# Side-chain preferences of an antibody Fv modelled against an ArsR family regulator

The target was an ArsR family transcriptional regulator from Akkermansia, possibly a single domain of it.

Target sequence: MNRSAEIRLAILRDLAHVPDGLLRRDTDIRCRVQLQIVPSPSRAEIEAELKELDALRLITGISNKVTGEMRWRITDAGQAELSNQ

Starting antibody Fv: VH: QVQLVESGGGVVRPGRSLRLSCAASGFTFSDYGMNWVRQAPGKGLEWVAYISTYSKLIYYRDSVKGRFTISRDDSKNTLYLQMNSLRTEDTAVYYCARQVQKLNPKYRKEDYLDVWGLGTTVTVSS VL: DIVMTQSPLSLSVTPGEPASISCRSSQSLQISIGKSPLDWYLQKPGHSPQLLIYLLSKRFSGVPDRFSGSGSGTEYTLKISRVEAEDVGVYYCMQLFRRPDTFGQGTKLEIK

Here is the predicted structure of the unmutated complex.
Amino acid sequence: MNRSAEIRLAILRDLAHVPDGLLRRDTDIRCRVQLQIVPSPSRAEIEAELKELDALRLITGISNKVTGEMRWRITDAGQAELSNQ
Amino acid sequence: QVQLVESGGGVVRPGRSLRLSCAASGFTFSDYGMNWVRQAPGKGLEWVAYISTYSKLIYYRDSVKGRFTISRDDSKNTLYLQMNSLRTEDTAVYYCARQVQKLNPKYRKEDYLDVWGLGTTVTVSS
Amino acid sequence: DIVMTQSPLSLSVTPGEPASISCRSSQSLQISIGKSPLDWYLQKPGHSPQLLIYLLSKRFSGVPDRFSGSGSGTEYTLKISRVEAEDVGVYYCMQLFRRPDTFGQGTKLEIK
Repeated sequence: MNRSAEIRLAILRDLAHVPDGLLRRDTDIRCRVQLQIVPSPSRAEIEAELKELDALRLITGISNKVTGEMRWRITDAGQAELSNQ
Repeated sequence: QVQLVESGGGVVRPGRSLRLSCAASGFTFSDYGMNWVRQAPGKGLEWVAYISTYSKLIYYRDSVKGRFTISRDDSKNTLYLQMNSLRTEDTAVYYCARQVQKLNPKYRKEDYLDVWGLGTTVTVSS
Repeated sequence: DIVMTQSPLSLSVTPGEPASISCRSSQSLQISIGKSPLDWYLQKPGHSPQLLIYLLSKRFSGVPDRFSGSGSGTEYTLKISRVEAEDVGVYYCMQLFRRPDTFGQGTKLEIK
């Protein structure tokens, strides 16, 4: 499994634990993924993979109106993709 | 009352630049993602670029990457498309379109382009 | 990129008769049963496009119930149960399953 795929799967697994109706902060996703992968991925690596997952429509997110920070959730397509792993 | 009005189109030679503007009114512009969609003479619709709220996510069709730059100024309720290194195949009417994105506890993301501007014509010819 | 292919490219219909427009995708757009991120737009002569149907089958506000969308997998259909003169124009399907978002080439509807 290449490094980008490893990071993307870690992101999807993290978001799969988020209850319906809630979103997970960009910062929280980053911290949890950085603890799971050796060597730890940089902030830039994780942000690149979040954008790729959004382009594939496997995750979706909005910006917090006060802070501007992205908050994310997994989509139905993302759940289906994760189930095939 | 909700309205999008494009401007900045014109006739230019290949290799030149143009900047398109899209003025929004009647809604809270900063709450919506925005798109540029173009239509060549006698042809169908072609998506060009997207920009999310607070410019956090930006996507381009491959044929314009590196040449076009989408941007927004929420204080002026205006969407922009900077078009550099124009080619004859960029000749089209350019529309801006508002993207609605719904997130709720029971439903996945619903995207659609609910408000379209009037269009501005770009002609690239030698 | 996901290629969207419409058929027919042109359609002449007698007022009051049904019309059916097909859209085929180069790969499945189906997320689950009854869920595909597939929109239908109408461009009337001399006008900007307007939304008709989103998320496969949901009618946008103000769209008459004679318009309906359906499909699954790679096959999608817009139906007009009774065509009226105001329905003249070019119909486009659009997929929002994966970026880049793509449109079909259009189907021109005319009245006989």

The site comprised a target helix bearing Lys51 to Leu56, the adjoining Arg57, strands around Thr60 and Arg73, a second helix at Asp76, and nearby loops. Antibody residues are marked heavy or light and numbered sequentially along each chain; unmarked residues belong to the target. All structures and binding effects were predicted rather than measured, and may be mistaken.

## Round 1

Glycine in place of both heavy Tyr54 and heavy Asn104 gave a large predicted gain over the start. The tyrosine had rested against target Ser63, and the asparagine's backbone had hydrogen-bonded to Arg73; the glycines only grazed these partners. The contacts did not explain the gain, though glycine may have eased loop strain. This variant became the working design.

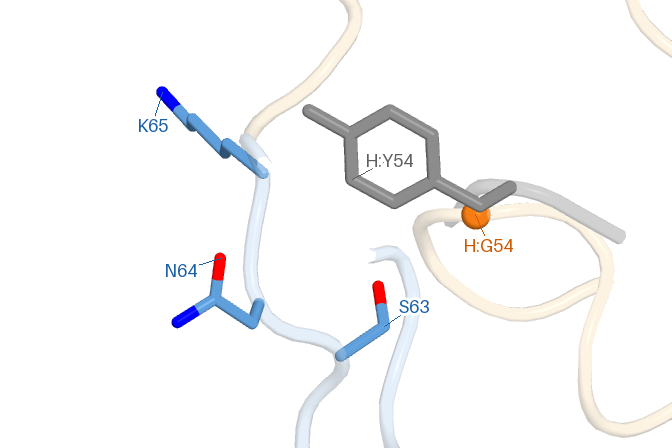
Glycine (orange) in place of heavy Tyr54 (gray), with target Ser63, Asn64 and Lys65 in blue. Each close-up shows one of several predicted models, with close polar atoms joined by dashes; a bond that most other predictions lack is treated as absent in the text.

## Round 2

Lysine in place of light Arg98 and serine in place of light Arg99 made a far poorer predicted binder. The arginines had lain against target Leu56 and Ala55, respectively, hydrogen-bonding to the backbone there. The variant could not be placed reliably, leaving its contacts unknown, and was dropped.

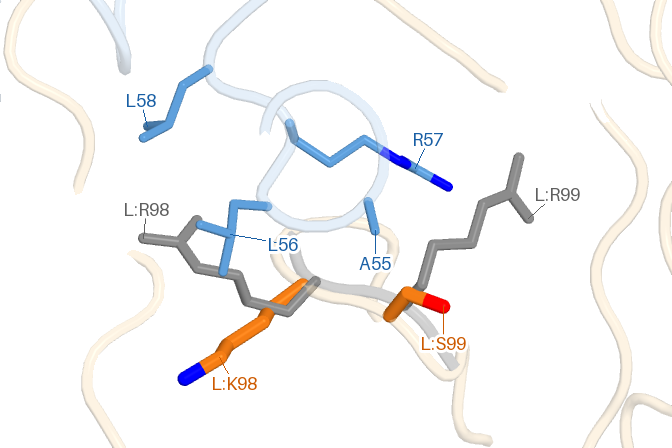
Lysine and serine in place of light Arg98 and Arg99, laid onto the earlier pose, with target Ala55 to Leu58.

## Round 3

Tyrosine in place of heavy Lys109 and arginine in place of light Leu96 left predicted affinity about level. The tyrosine met target Thr75 and removed a positive charge near Arg57, but the arginine introduced another where the leucine's backbone had bonded to Arg57. These effects may have cancelled, and neither edit was kept.

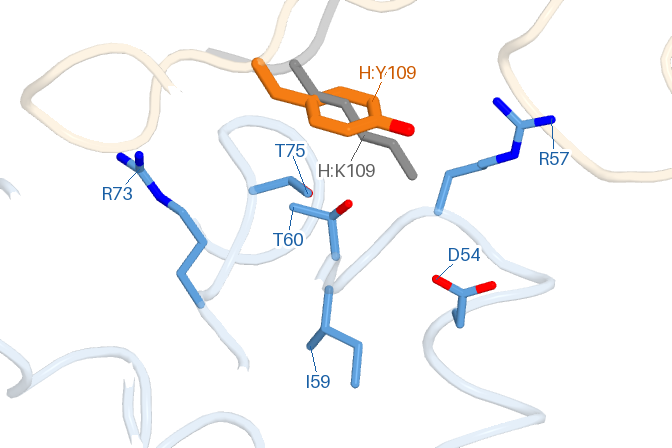
Tyrosine in place of heavy Lys109, with target Asp54, Arg57, Ile59, Thr60, Arg73 and Thr75.

## Round 4

Proline in place of heavy Tyr59 and glutamate in place of heavy Arg108 brought a large predicted loss. The tyrosine had covered target Lys51 and Ala55, hydrogen-bonding to their backbones and to Asp54, whereas the arginine only brushed Arg73 and Asp76. No dependable pose emerged, but proline, lacking the aromatic ring and hydroxyl, seemed the likelier cause. Both edits were discarded.

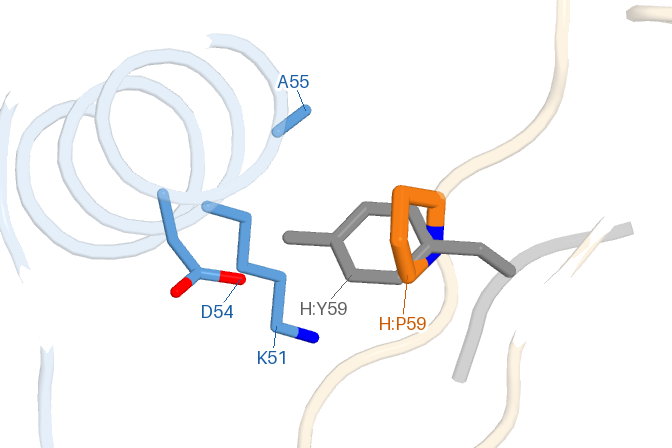
Proline in place of heavy Tyr59, with target Lys51, Asp54 and Ala55.

## Round 5

With glutamate in place of light Lys35 and tryptophan in place of light Arg99, predicted affinity decreased sharply. The lysine's salt bridge to target Asp76 gave way to neighbouring negative charges. Tryptophan preserved the arginine's packing and backbone bond with Ala55 and also leaned on Arg57, so the charge reversal was the more plausible cause. The working design stood.

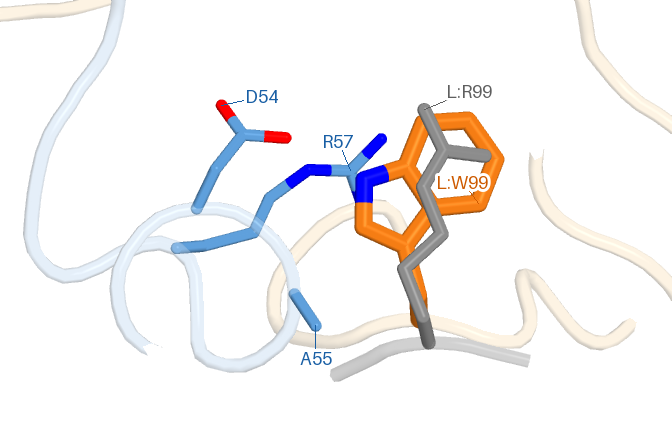
Tryptophan in place of light Arg99, with target Asp54, Ala55 and Arg57.

## Round 6

Arginine in place of heavy Leu57 and tryptophan in place of heavy Tyr59 were expected to hurt greatly. The arginine formed a salt bridge with target Asp54 but surrendered the leucine's contacts with Lys51 and Trp72. Tryptophan lay against Glu52, Ala55 and Leu56 without the tyrosine's hydrogen bonds. The pose shifted, breaking links to Lys65 and Gly68 and suggesting that the larger pair fitted poorly. It was set aside.

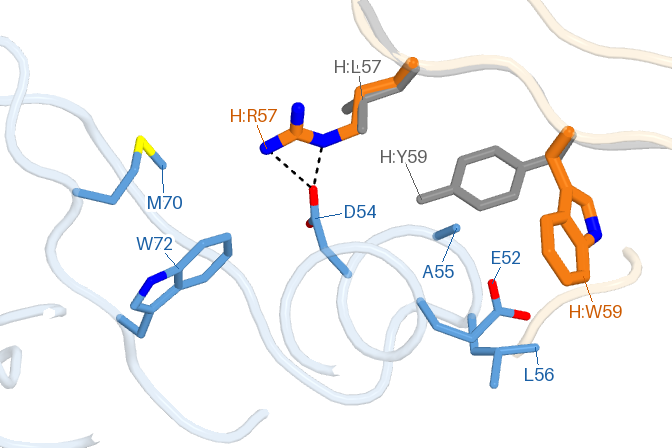
Arginine and tryptophan in place of heavy Leu57 and Tyr59, the old binder laid onto the new pose, with target Glu52, Asp54, Ala55 and Trp72.

## Round 7

A predicted loss followed asparagine in place of heavy Lys56 and glutamine in place of heavy Lys106. The first lysine had reached target Ser63, Gly68 and Met70, bonding to the Gly68 backbone; the shorter asparagine reached only Met70. The second had made a backbone bond to Arg73, while glutamine found no lasting partner. Either edit could have been responsible, and neither was retained.

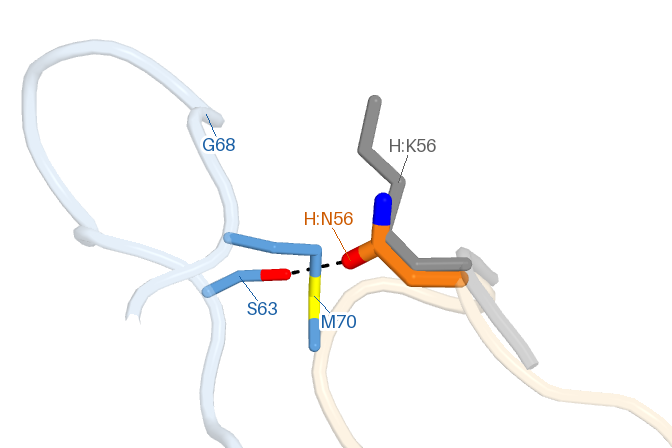
Asparagine in place of heavy Lys56, with target Ser63, Gly68 and Met70.

## Round 8

Threonine in place of heavy Asp31 and asparagine in place of light Leu96 made little difference to predicted binding. Threonine forfeited the salt bridge to target Lys65, which therefore appeared dispensable. The light-chain bond to Arg57 survived, presumably because it came from the backbone. The working design was unchanged.

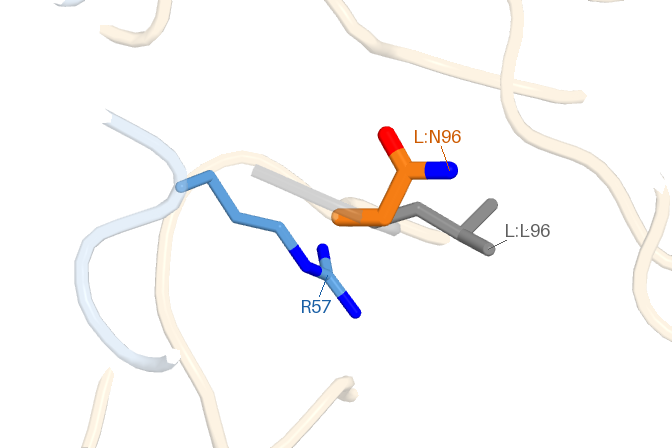
Asparagine in place of light Leu96, with target Arg57.

## Round 9

Leucine in place of heavy Gln101 and tyrosine in place of light Arg99 produced a far better predicted binder. Leucine exchanged a hydrogen bond to target Thr60 for packing. Tyrosine kept the Ala55 contacts and replaced a positive charge beside Arg57 with a neutral side chain that both lay against it and hydrogen-bonded to it. Elsewhere, heavy Lys106 and heavy Tyr107 gained bonds to target Asp20 and Val18. Relieved repulsion and added packing may both have contributed, and both edits were carried forward.

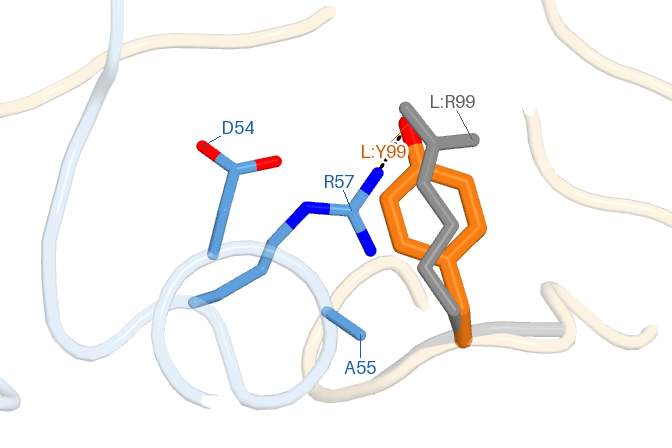
Tyrosine in place of light Arg99, with target Asp54, Ala55 and Arg57.

## Round 10

Serine in place of heavy Asp31 and valine in place of light Tyr99 decreased predicted affinity. Serine reduced the salt bridge with target Lys65 to a hydrogen bond. Valine held Ala55 but not Arg57, which also lost its salt bridge to heavy Asp111. Since round 8 had tolerated losing the Lys65 bridge, the missing tyrosine probably mattered more. Neither edit was adopted.

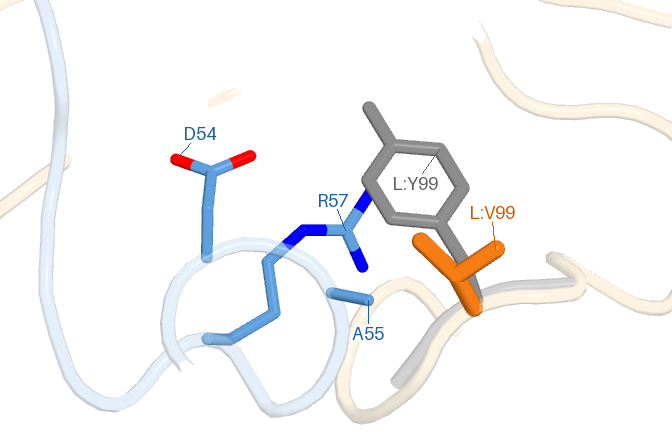
Valine in place of light Tyr99, with target Asp54, Ala55 and Arg57.

## Round 11

Histidine in place of heavy Lys106 and glutamate in place of light Asp101 led to a large predicted loss. Histidine lost the backbone bond to target Asp20 and only skimmed it and Arg73. Glutamate maintained the salt bridge to Arg57, although its extra length may have displaced neighbours. Heavy-chain contacts with Lys51, Thr60 and Met70 also disappeared, and the variant was rejected.

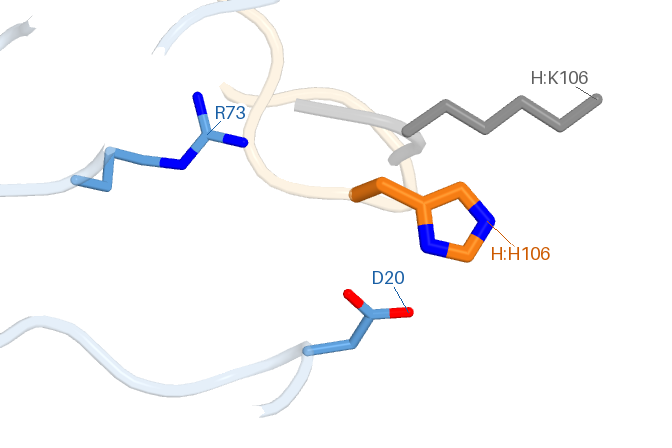
Histidine in place of heavy Lys106, with target Asp20 and Arg73.

## Round 12

With methionine in place of heavy Leu57 and glycine in place of light Leu96, the Fv was a much poorer predicted binder. Methionine retained target Lys51, Asp54 and Trp72 but missed Met70, while glycine kept the backbone bond to Arg57. These modest changes hardly explained the result, though lost heavy-chain contacts with Lys51, Thr60 and Ser63 suggested wider loosening. The pair was dropped.

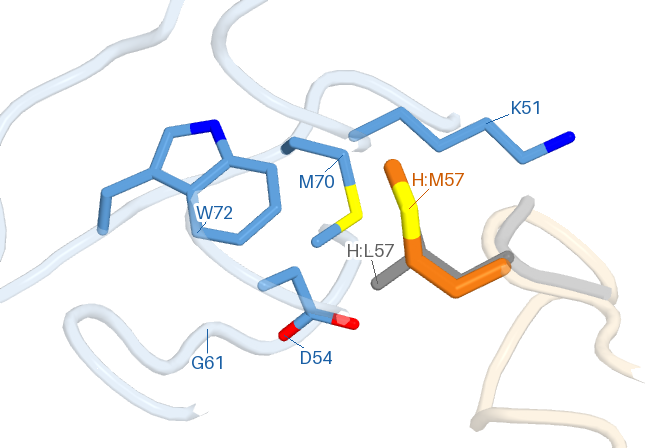
Methionine in place of heavy Leu57, with target Lys51, Asp54, Gly61, Met70 and Trp72.

## Round 13

Aspartate in place of heavy Arg108 and glutamine in place of light Arg98 were predicted to be roughly neutral. Aspartate preserved the backbone bond to target Arg73 despite sitting near the like-charged Asp76, and glutamine still rested on Leu56. Neither arginine's charge seemed essential, but the edits were not kept.

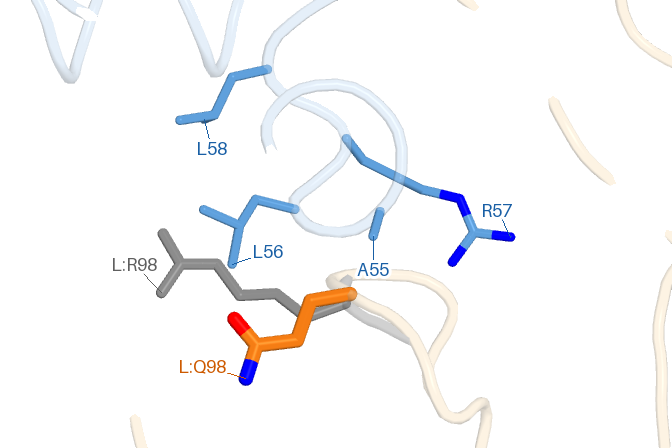
Glutamine in place of light Arg98, with target Ala55 to Leu58.

## Round 14

Serine in place of heavy Arg108 and glutamate in place of heavy Asp111 increased predicted affinity. Serine made the same backbone bond to target Arg73. Glutamate kept the salt bridge to Arg57 and, being longer, also packed against it. That added contact was a plausible explanation, though neither edit was tested alone. Both entered the working design.

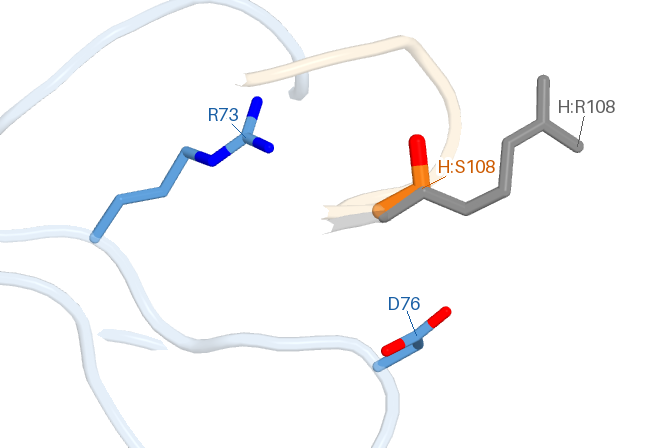
Serine in place of heavy Arg108, with target Arg73 and Asp76.

## Round 15

With asparagine in place of heavy Thr53 and tyrosine in place of light Phe97, predicted affinity scarcely moved. Threonine had bonded to target Ser63 through backbone and side chain; asparagine bonded to that residue's backbone instead. Both aromatic rings lay at the fringe of Leu56 and Arg57, where a hydroxyl apparently added little. The working design stood.

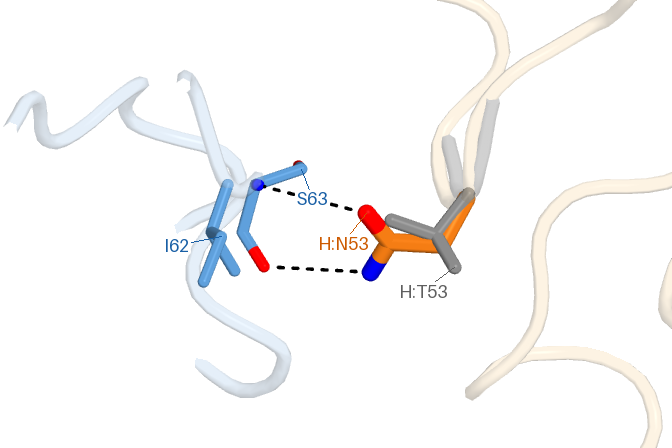
Asparagine in place of heavy Thr53, with target Ile62 and Ser63.

## Round 16

Threonine in place of heavy Tyr59 and leucine in place of heavy Lys106 were expected to hurt severely. Neither new residue held a steady contact, so the tyrosine's grip on target Lys51, Asp54 and Ala55 vanished along with the backbone bond to Asp20. Packing on Thr60 was lost too. Threonine was probably too short to substitute for the ring, though leucine may have contributed. Both were discarded.

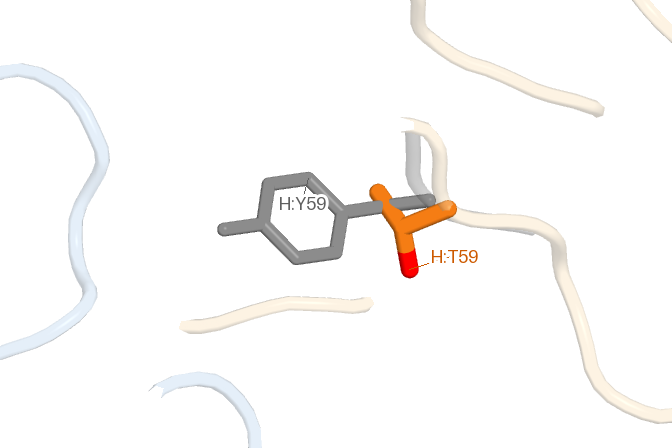
Threonine in place of heavy Tyr59, the old binder laid onto the new pose, with no target residue near enough to draw.

## Round 17

Asparagine in place of heavy Lys106 and serine in place of heavy Tyr107 gave no clear predicted change. Asparagine preserved the backbone bond to target Asp20. Serine gave up the tyrosine's contacts with Val18, Asp20 and Ile74, but still met Thr75, kept the backbone bond to Asp76 and hydrogen-bonded to Gln79, perhaps in compensation. Neither edit was carried forward.

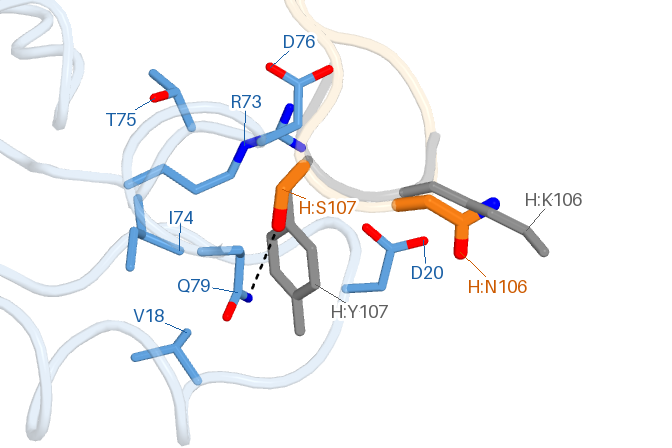
Asparagine and serine in place of heavy Lys106 and Tyr107, with target Val18, Asp20, Arg73 to Asp76, and Gln79.

## What the predictions favored

The best design combined the edits of rounds 1, 9 and 14 and was a far better predicted binder than the start, with a confidently modelled interface.

Final sequence: VH: QVQLVESGGGVVRPGRSLRLSCAASGFTFSDYGMNWVRQAPGKGLEWVAYISTGSKLIYYRDSVKGRFTISRDDSKNTLYLQMNSLRTEDTAVYYCARQVLKLGPKYSKEEYLDVWGLGTTVTVSS VL: DIVMTQSPLSLSVTPGEPASISCRSSQSLQISIGKSPLDWYLQKPGHSPQLLIYLLSKRFSGVPDRFSGSGSGTEYTLKISRVEAEDVGVYYCMQLFRYPDTFGQGTKLEIK

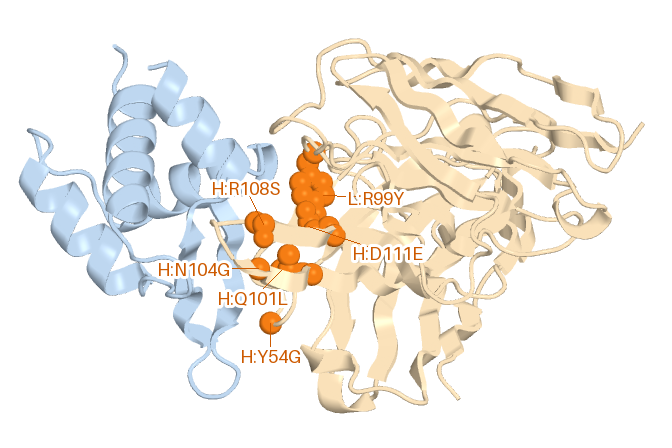
The final complex, with the target pale blue, the binder pale orange and side chains differing from the start as orange spheres.

Because edits came in pairs, individual preferences remained inferences. Against the target's Lys51 helix, the predictions favored heavy Tyr59, offering a ring and a hydroxyl, beside the branched, hydrophobic heavy Leu57; every variant replacing either fared far worse. Around target Arg57 they favored the neutral, hydrogen-bonding light Tyr99 and the acidic heavy Glu111 and light Asp101. Heavy Leu101 and heavy Leu103 supplied nonpolar packing at Thr60, light Lys35 a positive charge at Asp76, and heavy Lys56 the length to reach Gly68. Glycines at heavy 54 and 104 were favored together, for unclear reasons.

Backbone contacts at heavy 106, heavy 108 and light 96 allowed some side-chain variety, although every variant in which heavy 106 lost its backbone bond fared worse. The predictions argued against an acid at light 35, small side chains at light 99, and replacements at heavy 57 or 59 that gave up packing or hydrogen bonds.